User: A tryptophan sits in an arginine-rich loop of my target, 2-amino-4-hydroxy-6-hydroxymethyldihydropteridine pyrophosphokinase from Polyangiaceae. What suits an antibody Fv against this surface?

Target: MRRVVIGLGSNLGDREGTIASAIERLGADPAVRVVATSPLYESEPAGGPPQGDYLNAAVLIETDLPGREILERALAVERTLGRVRPASIAWGPRTIDLDLLWIEGEVIAEPGLDVPHPRLHERSFALRPLLDVAPDARDPRDGSSFASVPAASSPIRRVRNSA

Starting Fv: VH: QVQLVQSGAEVKKPGASVKVSCKASGYTFTVYDLNWMRQAPGQGLEWMGWIDTDDGEATYADKFQGRVTFTLDTSISTAYMELSRLRSDDTAVYYCARLNTSTGALFFPYWGQGTLVTVSS VL: DVVMTQSPLSLPVTLGQPASISCRSSQSLVNGWNDSKLHWYLQKPGQSPQLLIYLARDRSSGVPDRFSGSGSGTDFTLKISRVEAEDVGVYYCMQSQYLPATFGQGTKLEIK

This is the structural model for those sequences.
Amino acid sequence: MRRVVIGLGSNLGDREGTIASAIERLGADPAVRVVATSPLYESEPAGGPPQGDYLNAAVLIETDLPGREILERALAVERTLGRVRPASIAWGPRTIDLDLLWIEGEVIAEPGLDVPHPRLHERSFALRPLLDVAPDARDPRDGSSFASVPAASSPIRRVRNSA
Amino acid sequence: QVQLVQSGAEVKKPGASVKVSCKASGYTFTVYDLNWMRQAPGQGLEWMGWIDTDDGEATYADKFQGRVTFTLDTSISTAYMELSRLRSDDTAVYYCARLNTSTGALFFPYWGQGTLVTVSS
Amino acid sequence: DVVMTQSPLSLPVTLGQPASISCRSSQSLVNGWNDSKLHWYLQKPGQSPQLLIYLARDRSSGVPDRFSGSGSGTDFTLKISRVEAEDVGVYYCMQSQYLPATFGQGTKLEIK
Repeated sequence: MRRVVIGLGSNLGDREGTIASAIERLGADPAVRVVATSPLYESEPAGGPPQGDYLNAAVLIETDLPGREILERALAVERTLGRVRPASIAWGPRTIDLDLLWIEGEVIAEPGLDVPHPRLHERSFALRPLLDVAPDARDPRDGSSFASVPAASSPIRRVRNSA
Repeated sequence: QVQLVQSGAEVKKPGASVKVSCKASGYTFTVYDLNWMRQAPGQGLEWMGWIDTDDGEATYADKFQGRVTFTLDTSISTAYMELSRLRSDDTAVYYCARLNTSTGALFFPYWGQGTLVTVSS
Repeated sequence: DVVMTQSPLSLPVTLGQPASISCRSSQSLVNGWNDSKLHWYLQKPGQSPQLLIYLARDRSSGVPDRFSGSGSGTDFTLKISRVEAEDVGVYYCMQSQYLPATFGQGTKLEIK
């Protein structure tokens, strides 16, 4: 079984609870083993209609499933936990998003499935949680460490304990 | 291998209805939404709307609201587009296309072959 | 509705030369994750549209690297570094940030 990192994001409703439920549902699949989860990070939306801040996290799983099947399981969890439509095809509030960020040692380039995630190098909210669960992760395309990517050291707010 | 196979060409008179089918294969039907587009002869593409293949809820472009209905038969992995009260300017090739998202992006990497609907008096 | 304006509408190009197509949106296409929801399609003669570029700059699988996309917000460009005979067809930009999703008018590329 190889390592896989899935990013999670939520900006609607019980954001923390929804992220926790998504991870639980991923781990309920007998083909998937949940290994570690990251802290939560909070960020402001970059644009679009008025909306709340995002909470982001990452989960490290181990699985032998092909990348397409991992993606389909993530999409099924999104549907089960209820995304706001038409927000799934346009910018807006979302109950939960799951992104397939990285599969150790694999590059996938298929229509609608790119691994590592094509925006990963630009996104602190994905890189920081990824590095929390897989600090030794390397980009399989060129062998470079994700820890050395500039966005990995950009400021981002970790969620503090609250009531 | 992902495929979207549409029903054959149709000739209709003004005022009639047409129902175009789109049969999907090579993937889990209820995981990916389907969108409908049309293209009048010699013209550009026009988005008509989409249907959630999991719960069957549809969104229609305002231009078609009230005349178009999207439906599903998930037992045979098939979506349908029905357009009523046809006019001659509804003559077009109608396409289904699969939404394929790695979260946060809407785009259509897979299209059906198109269905020509001709509306003539 | 968001209006997508392409230029030029007709693009005759000498084989092996570069080509450039502009697409302008009436509203910013940047979403809450700082992605521009702008995509490019090619419709070859007699065929269905095929995806070339998604999220303004990412090539779809199987698309040659002579195709590139750039831009953010409202102004976008598709470039072909060296036009080949198989590139003939109509190019469409599409925005998916707002409903209804809308296409540009199309740019017909032809070899002269």

Advisor: We can compare variants, though every structure and binding outcome here is a computed estimate, not a measurement. Numbering runs sequentially along each chain, and I mark antibody residues as heavy-chain or light-chain.

User: Heavy-chain D33, in CDR-H1, forms a salt bridge with target R79. What does D33E do?

Advisor: Predicted affinity rises sharply, making this the running best. The glutamate only grazes R79, but light-chain S96 and A101 now meet that loop tryptophan, target W91. The benefit may come from a resettled interface, since the local contact doesn't explain it.

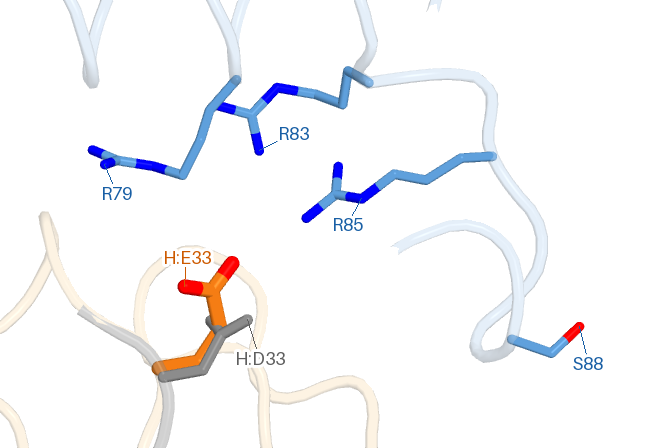
Heavy-chain D33E, with the old side chain gray, the new one orange, and target R79, R83, R85 and S88 blue. Only one of the repeated predictions is pictured each time, with dashes for its possible hydrogen bonds; only those that persist from model to model count as bonds in the text.

User: Light-chain W33, in CDR-L1, rests against target Y54, N56, D97 and F125. And W33K?

Advisor: Predicted affinity falls, so the tryptophan stays. Lysine pairs with target D97 and D99, but leaves Y54 and N56 and approaches the positive R123. Contacts elsewhere with target G112, R119 and W91 also go, and these costs may outweigh the new salt bridges.

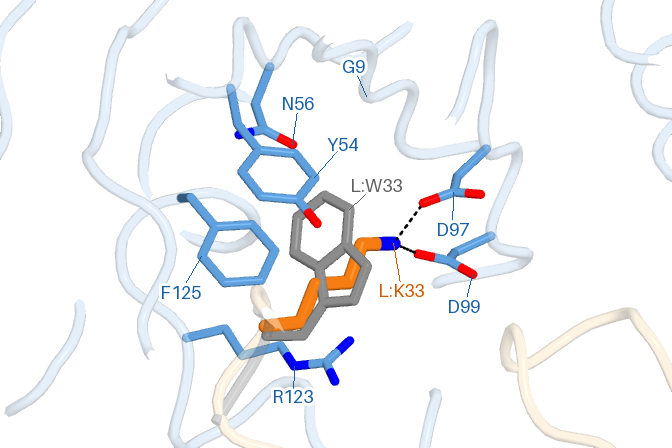
Light-chain W33K among target Y54, D97, D99, R123 and F125.

User: What about heavy-chain T59S, where the CDR-H2 threonine just brushes target A87?

Advisor: It is strongly disfavored by the calculation and dropped. The antibody can no longer be placed reliably, which so faint a contact doesn't explain.

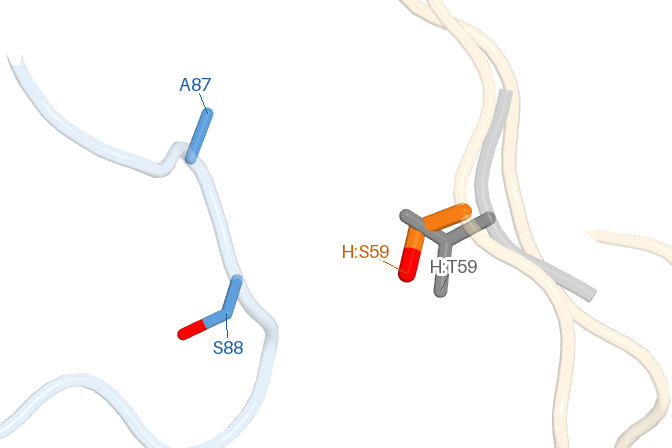
Heavy-chain T59S near target A87 and S88.

User: Heavy-chain Y110, in CDR-H3, lies against target P111 and hydrogen-bonds to its backbone. How does Y110W fare?

Advisor: Predicted affinity decreases greatly, and tyrosine is kept. No dependable binding arrangement emerges. Tryptophan is larger and lacks the hydroxyl, so it may fit poorly against that backbone.

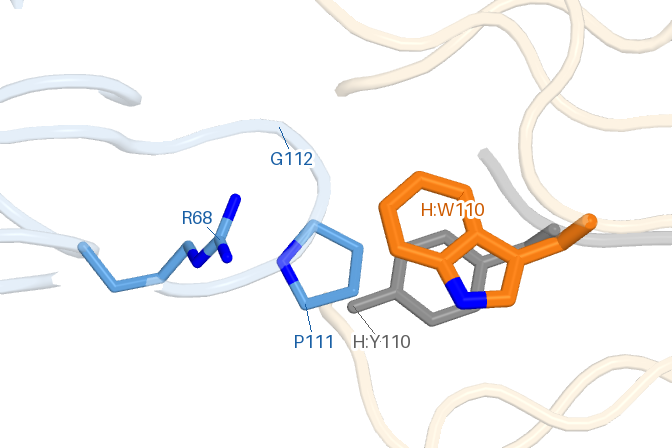
Heavy-chain Y110W beside target R68, P111 and G112.

User: Heavy-chain T103, also in CDR-H3, contacts target H117. What happens with T103G?

Advisor: Predicted affinity increases, and this design becomes the running best. The glycine backbone hydrogen-bonds to target D99, while heavy-chain F108 reaches target W91. Removing the side chain probably lets the loop settle differently.

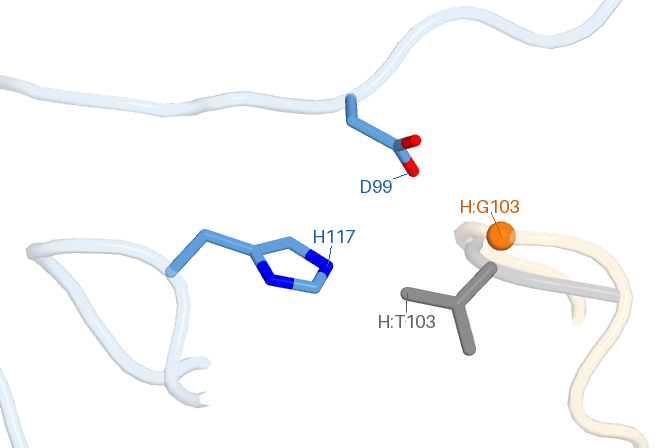
Heavy-chain T103G with target D99 and H117.

User: Heavy-chain E33 now bridges to target R79 and touches A90. What if E33D restores the aspartate?

Advisor: Predicted affinity holds about level, and the running best keeps glutamate. Aspartate retains the bridge. Heavy-chain V31 gains target A76, while heavy-chain Y32 and F108 lose target E72 and W91, respectively. Either acid seems adequate in this background.

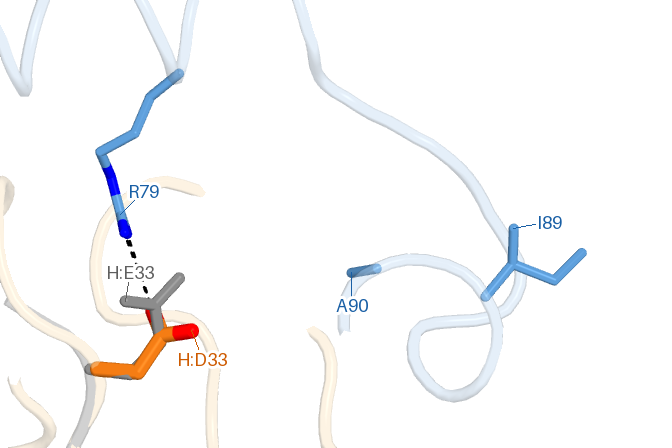
Heavy-chain E33D near target R79, I89 and A90.

User: Consider heavy-chain Y27D + heavy-chain Y32L + light-chain W33F. In CDR-H1, Y27 skims target E72 and Y32 contacts target E72 and L75. The tryptophan meets target G9, Y54, N56 and F125.

Advisor: Predicted affinity falls steeply, and none is kept. The antibody sits differently, with neither heavy-chain position in lasting contact, and the phenylalanine against target G7 to G9, D97 to D99 and F125. Losing aromatic bulk may unseat it, but no single edit can be blamed.

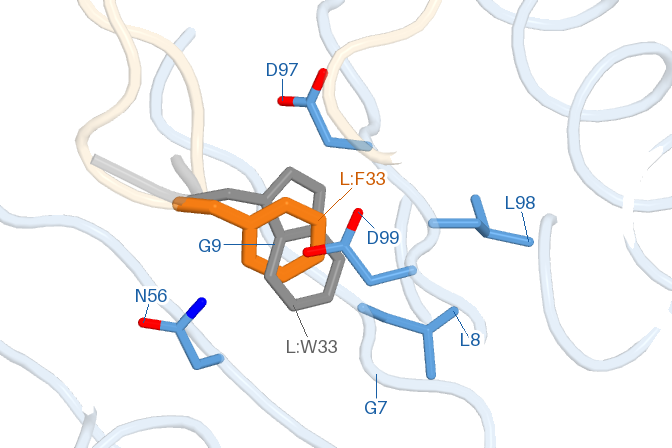
Light-chain W33F near target G7 to G9 and D97 to D99, with the old binder laid onto the new pose.

User: Heavy-chain V31, in CDR-H1, nestles against target E72 and L75. And V31Y?

Advisor: The calculation disfavors it, so valine stays. Tyrosine keeps E72 but trades L75 for target A76, and heavy-chain W47 gains target W91. A compact side chain may fit this target helix better.

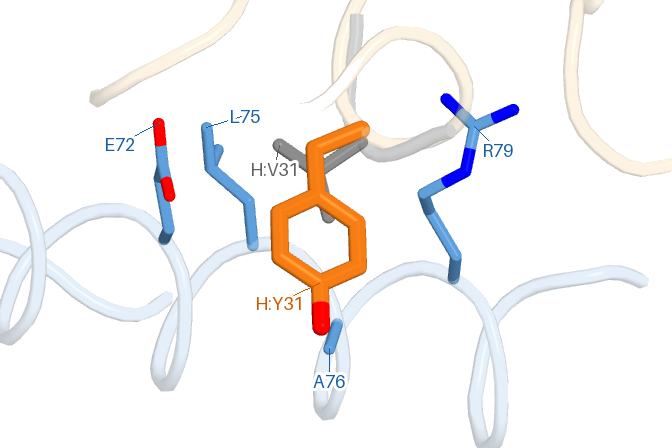
Heavy-chain V31Y beside target E72, L75, A76 and R79.

User: What about heavy-chain E33D + heavy-chain L106D + light-chain W33K? The glutamate contacts target R79 and A90, the CDR-H3 leucine A90 and W91, and the tryptophan G9, Y54, N56 and F125.

Advisor: Predicted affinity rises, and all three enter the running best. Heavy-chain D33 bridges to target R79 and R83. Heavy-chain D106 keeps target W91 and pairs with R94, which heavy-chain T101 now touches too. Light-chain K33 pairs with target D97 and D99, though still near R123.

Charge matching plausibly helps. Alone, E33D is neutral and W33K is disfavored in an earlier background, but L106D is never isolated, so the credit belongs to the combination.

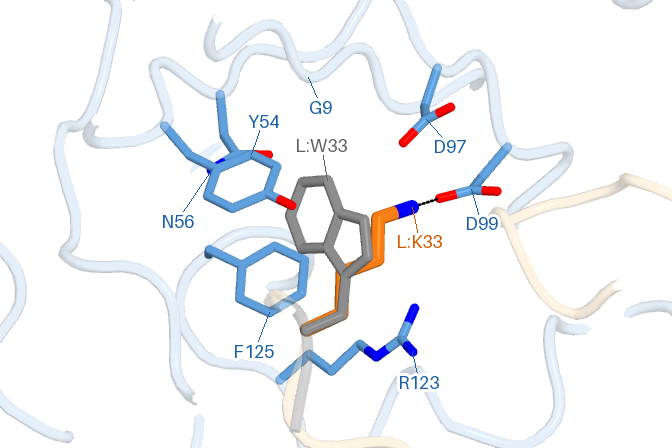
Light-chain W33K with target Y54, D97, D99, R123 and F125.

User: Take heavy-chain S102Q + light-chain Y54A + light-chain R57L. The CDR-H3 serine grazes target L71 and D99, and the framework tyrosine hydrogen-bonds to target D114. The CDR-L2 arginine pairs with target E122 while lying against the like-charged R119.

Advisor: Predicted affinity is about unchanged, and the running best stands. Glutamine sits more snugly against L71 and D99 and hydrogen-bonds to the backbone of target L100. The D114 and E122 bonds disappear, and leucine hardly reaches R119. Gains and losses may cancel.

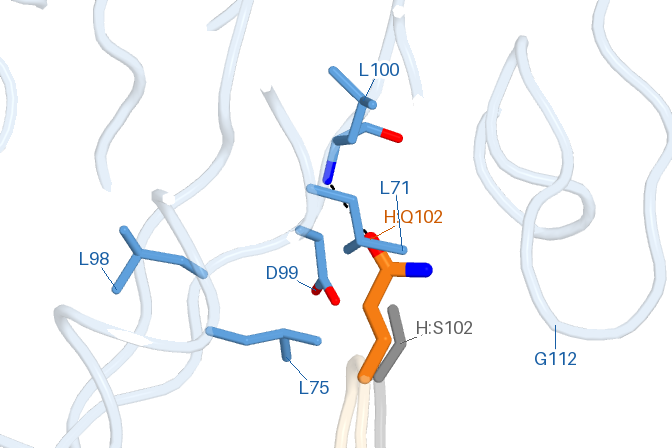
Heavy-chain S102Q among target L71, D99 and L100.

User: Light-chain Y98, in CDR-L3, lightly touches target P49 and A90. What does Y98M give?

Advisor: The calculation has no clear preference, so tyrosine remains. Methionine contacts target S88 and I89, and light-chain L99 forms a backbone hydrogen bond with S88. Extra contact here apparently adds little.

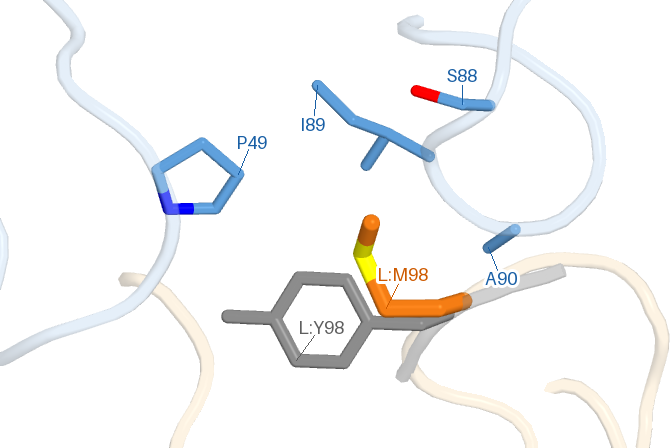
Light-chain Y98M near target P49, S88, I89 and A90.

User: And heavy-chain N35M, where the CDR-H1 asparagine rests on target W91?

Advisor: Predicted affinity scarcely moves, and the edit is left out. Methionine also meets W91, while heavy-chain T101 loses target R94. Either side chain seems able to border the ring.

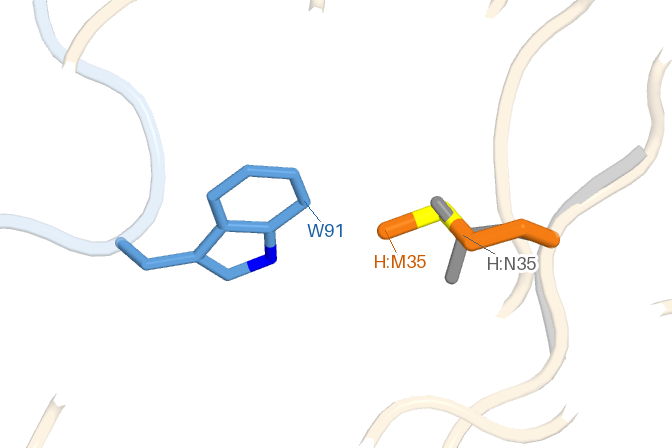
Heavy-chain N35M beside target W91.

User: Heavy-chain D52, in CDR-H2, forms salt bridges with target R79 and R85. How does D52W compare?

Advisor: Predicted affinity is similar, so aspartate stays. Tryptophan lies against target R83 and R85, and heavy-chain D54 takes up a bridge to R79, possibly compensating.

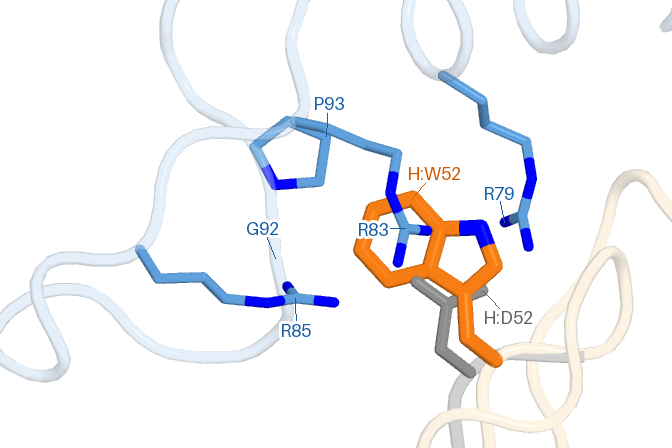
Heavy-chain D52W among target R79, R83 and R85.

User: What of heavy-chain T28K + heavy-chain V31A + light-chain G32V? The CDR-H1 threonine hydrogen-bonds to target E72 through side chain and backbone, and the valine contacts E72 and L75. The CDR-L1 glycine bonds backbone to backbone with target A46 and G47.

Advisor: Predicted affinity decreases, and the running best is retained. Lysine loses the side-chain bond to E72, and alanine loses L75. The new valine touches target P45, Q51 and Y54 but gives up the G47 bond, while light-chain K33 fits less closely against target D97. Any of these losses could contribute.

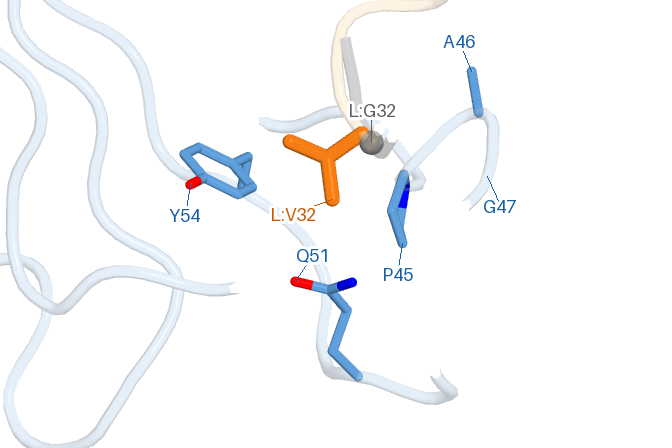
Light-chain G32V with target P45, A46, G47, Q51 and Y54.

User: Back at heavy-chain D52, paired with target R79 and R85, what does D52S do?

Advisor: Predicted affinity stays roughly the same, and the edit isn't adopted. Serine hydrogen-bonds to target R79 and R83, and heavy-chain D54 again bridges to R79. That neighboring acid may explain why both small and large replacements are tolerated.

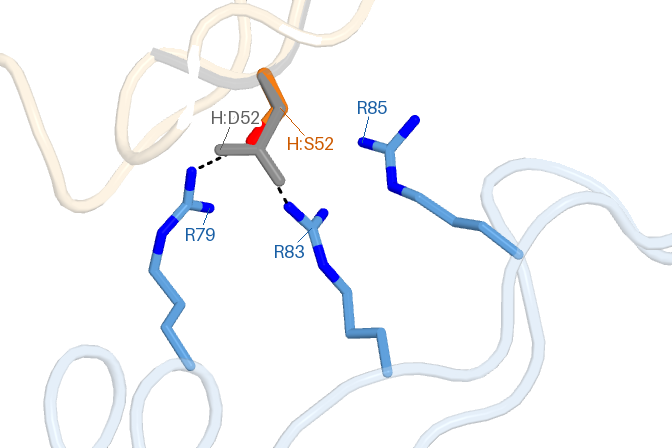
Heavy-chain D52S near target R79, R83 and R85.

User: Which design comes out on top?

Advisor: The one carrying heavy-chain T103G + heavy-chain L106D + light-chain W33K, with heavy-chain D33 restored. Its predicted affinity is far above the start's, and its interface is modelled with confidence.

Sequence: VH: QVQLVQSGAEVKKPGASVKVSCKASGYTFTVYDLNWMRQAPGQGLEWMGWIDTDDGEATYADKFQGRVTFTLDTSISTAYMELSRLRSDDTAVYYCARLNTSGGADFFPYWGQGTLVTVSS VL: DVVMTQSPLSLPVTLGQPASISCRSSQSLVNGKNDSKLHWYLQKPGQSPQLLIYLARDRSSGVPDRFSGSGSGTDFTLKISRVEAEDVGVYYCMQSQYLPATFGQGTKLEIK

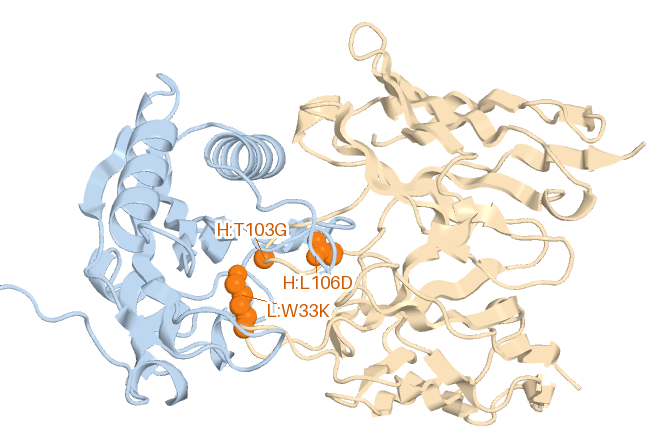
The whole final complex, with the target pale blue, the binder pale orange, and side chains that differ from the start as orange spheres.

User: So what does this target want from a binder?

Advisor: The predictions favor matched charges around a well-enclosed target W91, which heavy-chain W50, L99 and F108 help surround. Acids at heavy-chain 33 and 106 face target R79, R83 and R94. Lysine at light-chain 33 faces target D97 and D99, though it is favored only in combination. Light-chain D35 and D58 pair with target R119, but are never varied.

The predictions also favor glycine at heavy-chain 103, compact valine at heavy-chain 31 against the helix, and tyrosine at heavy-chain 110 against target P111. Heavy-chain 35 and 52 and light-chain 98 tolerate the replacements tried. They argue against extra bulk at heavy-chain 31 or 110, serine at heavy-chain 59, and combined edits that strip CDR-H1 of contacts with target E72 and L75 while altering CDR-L1.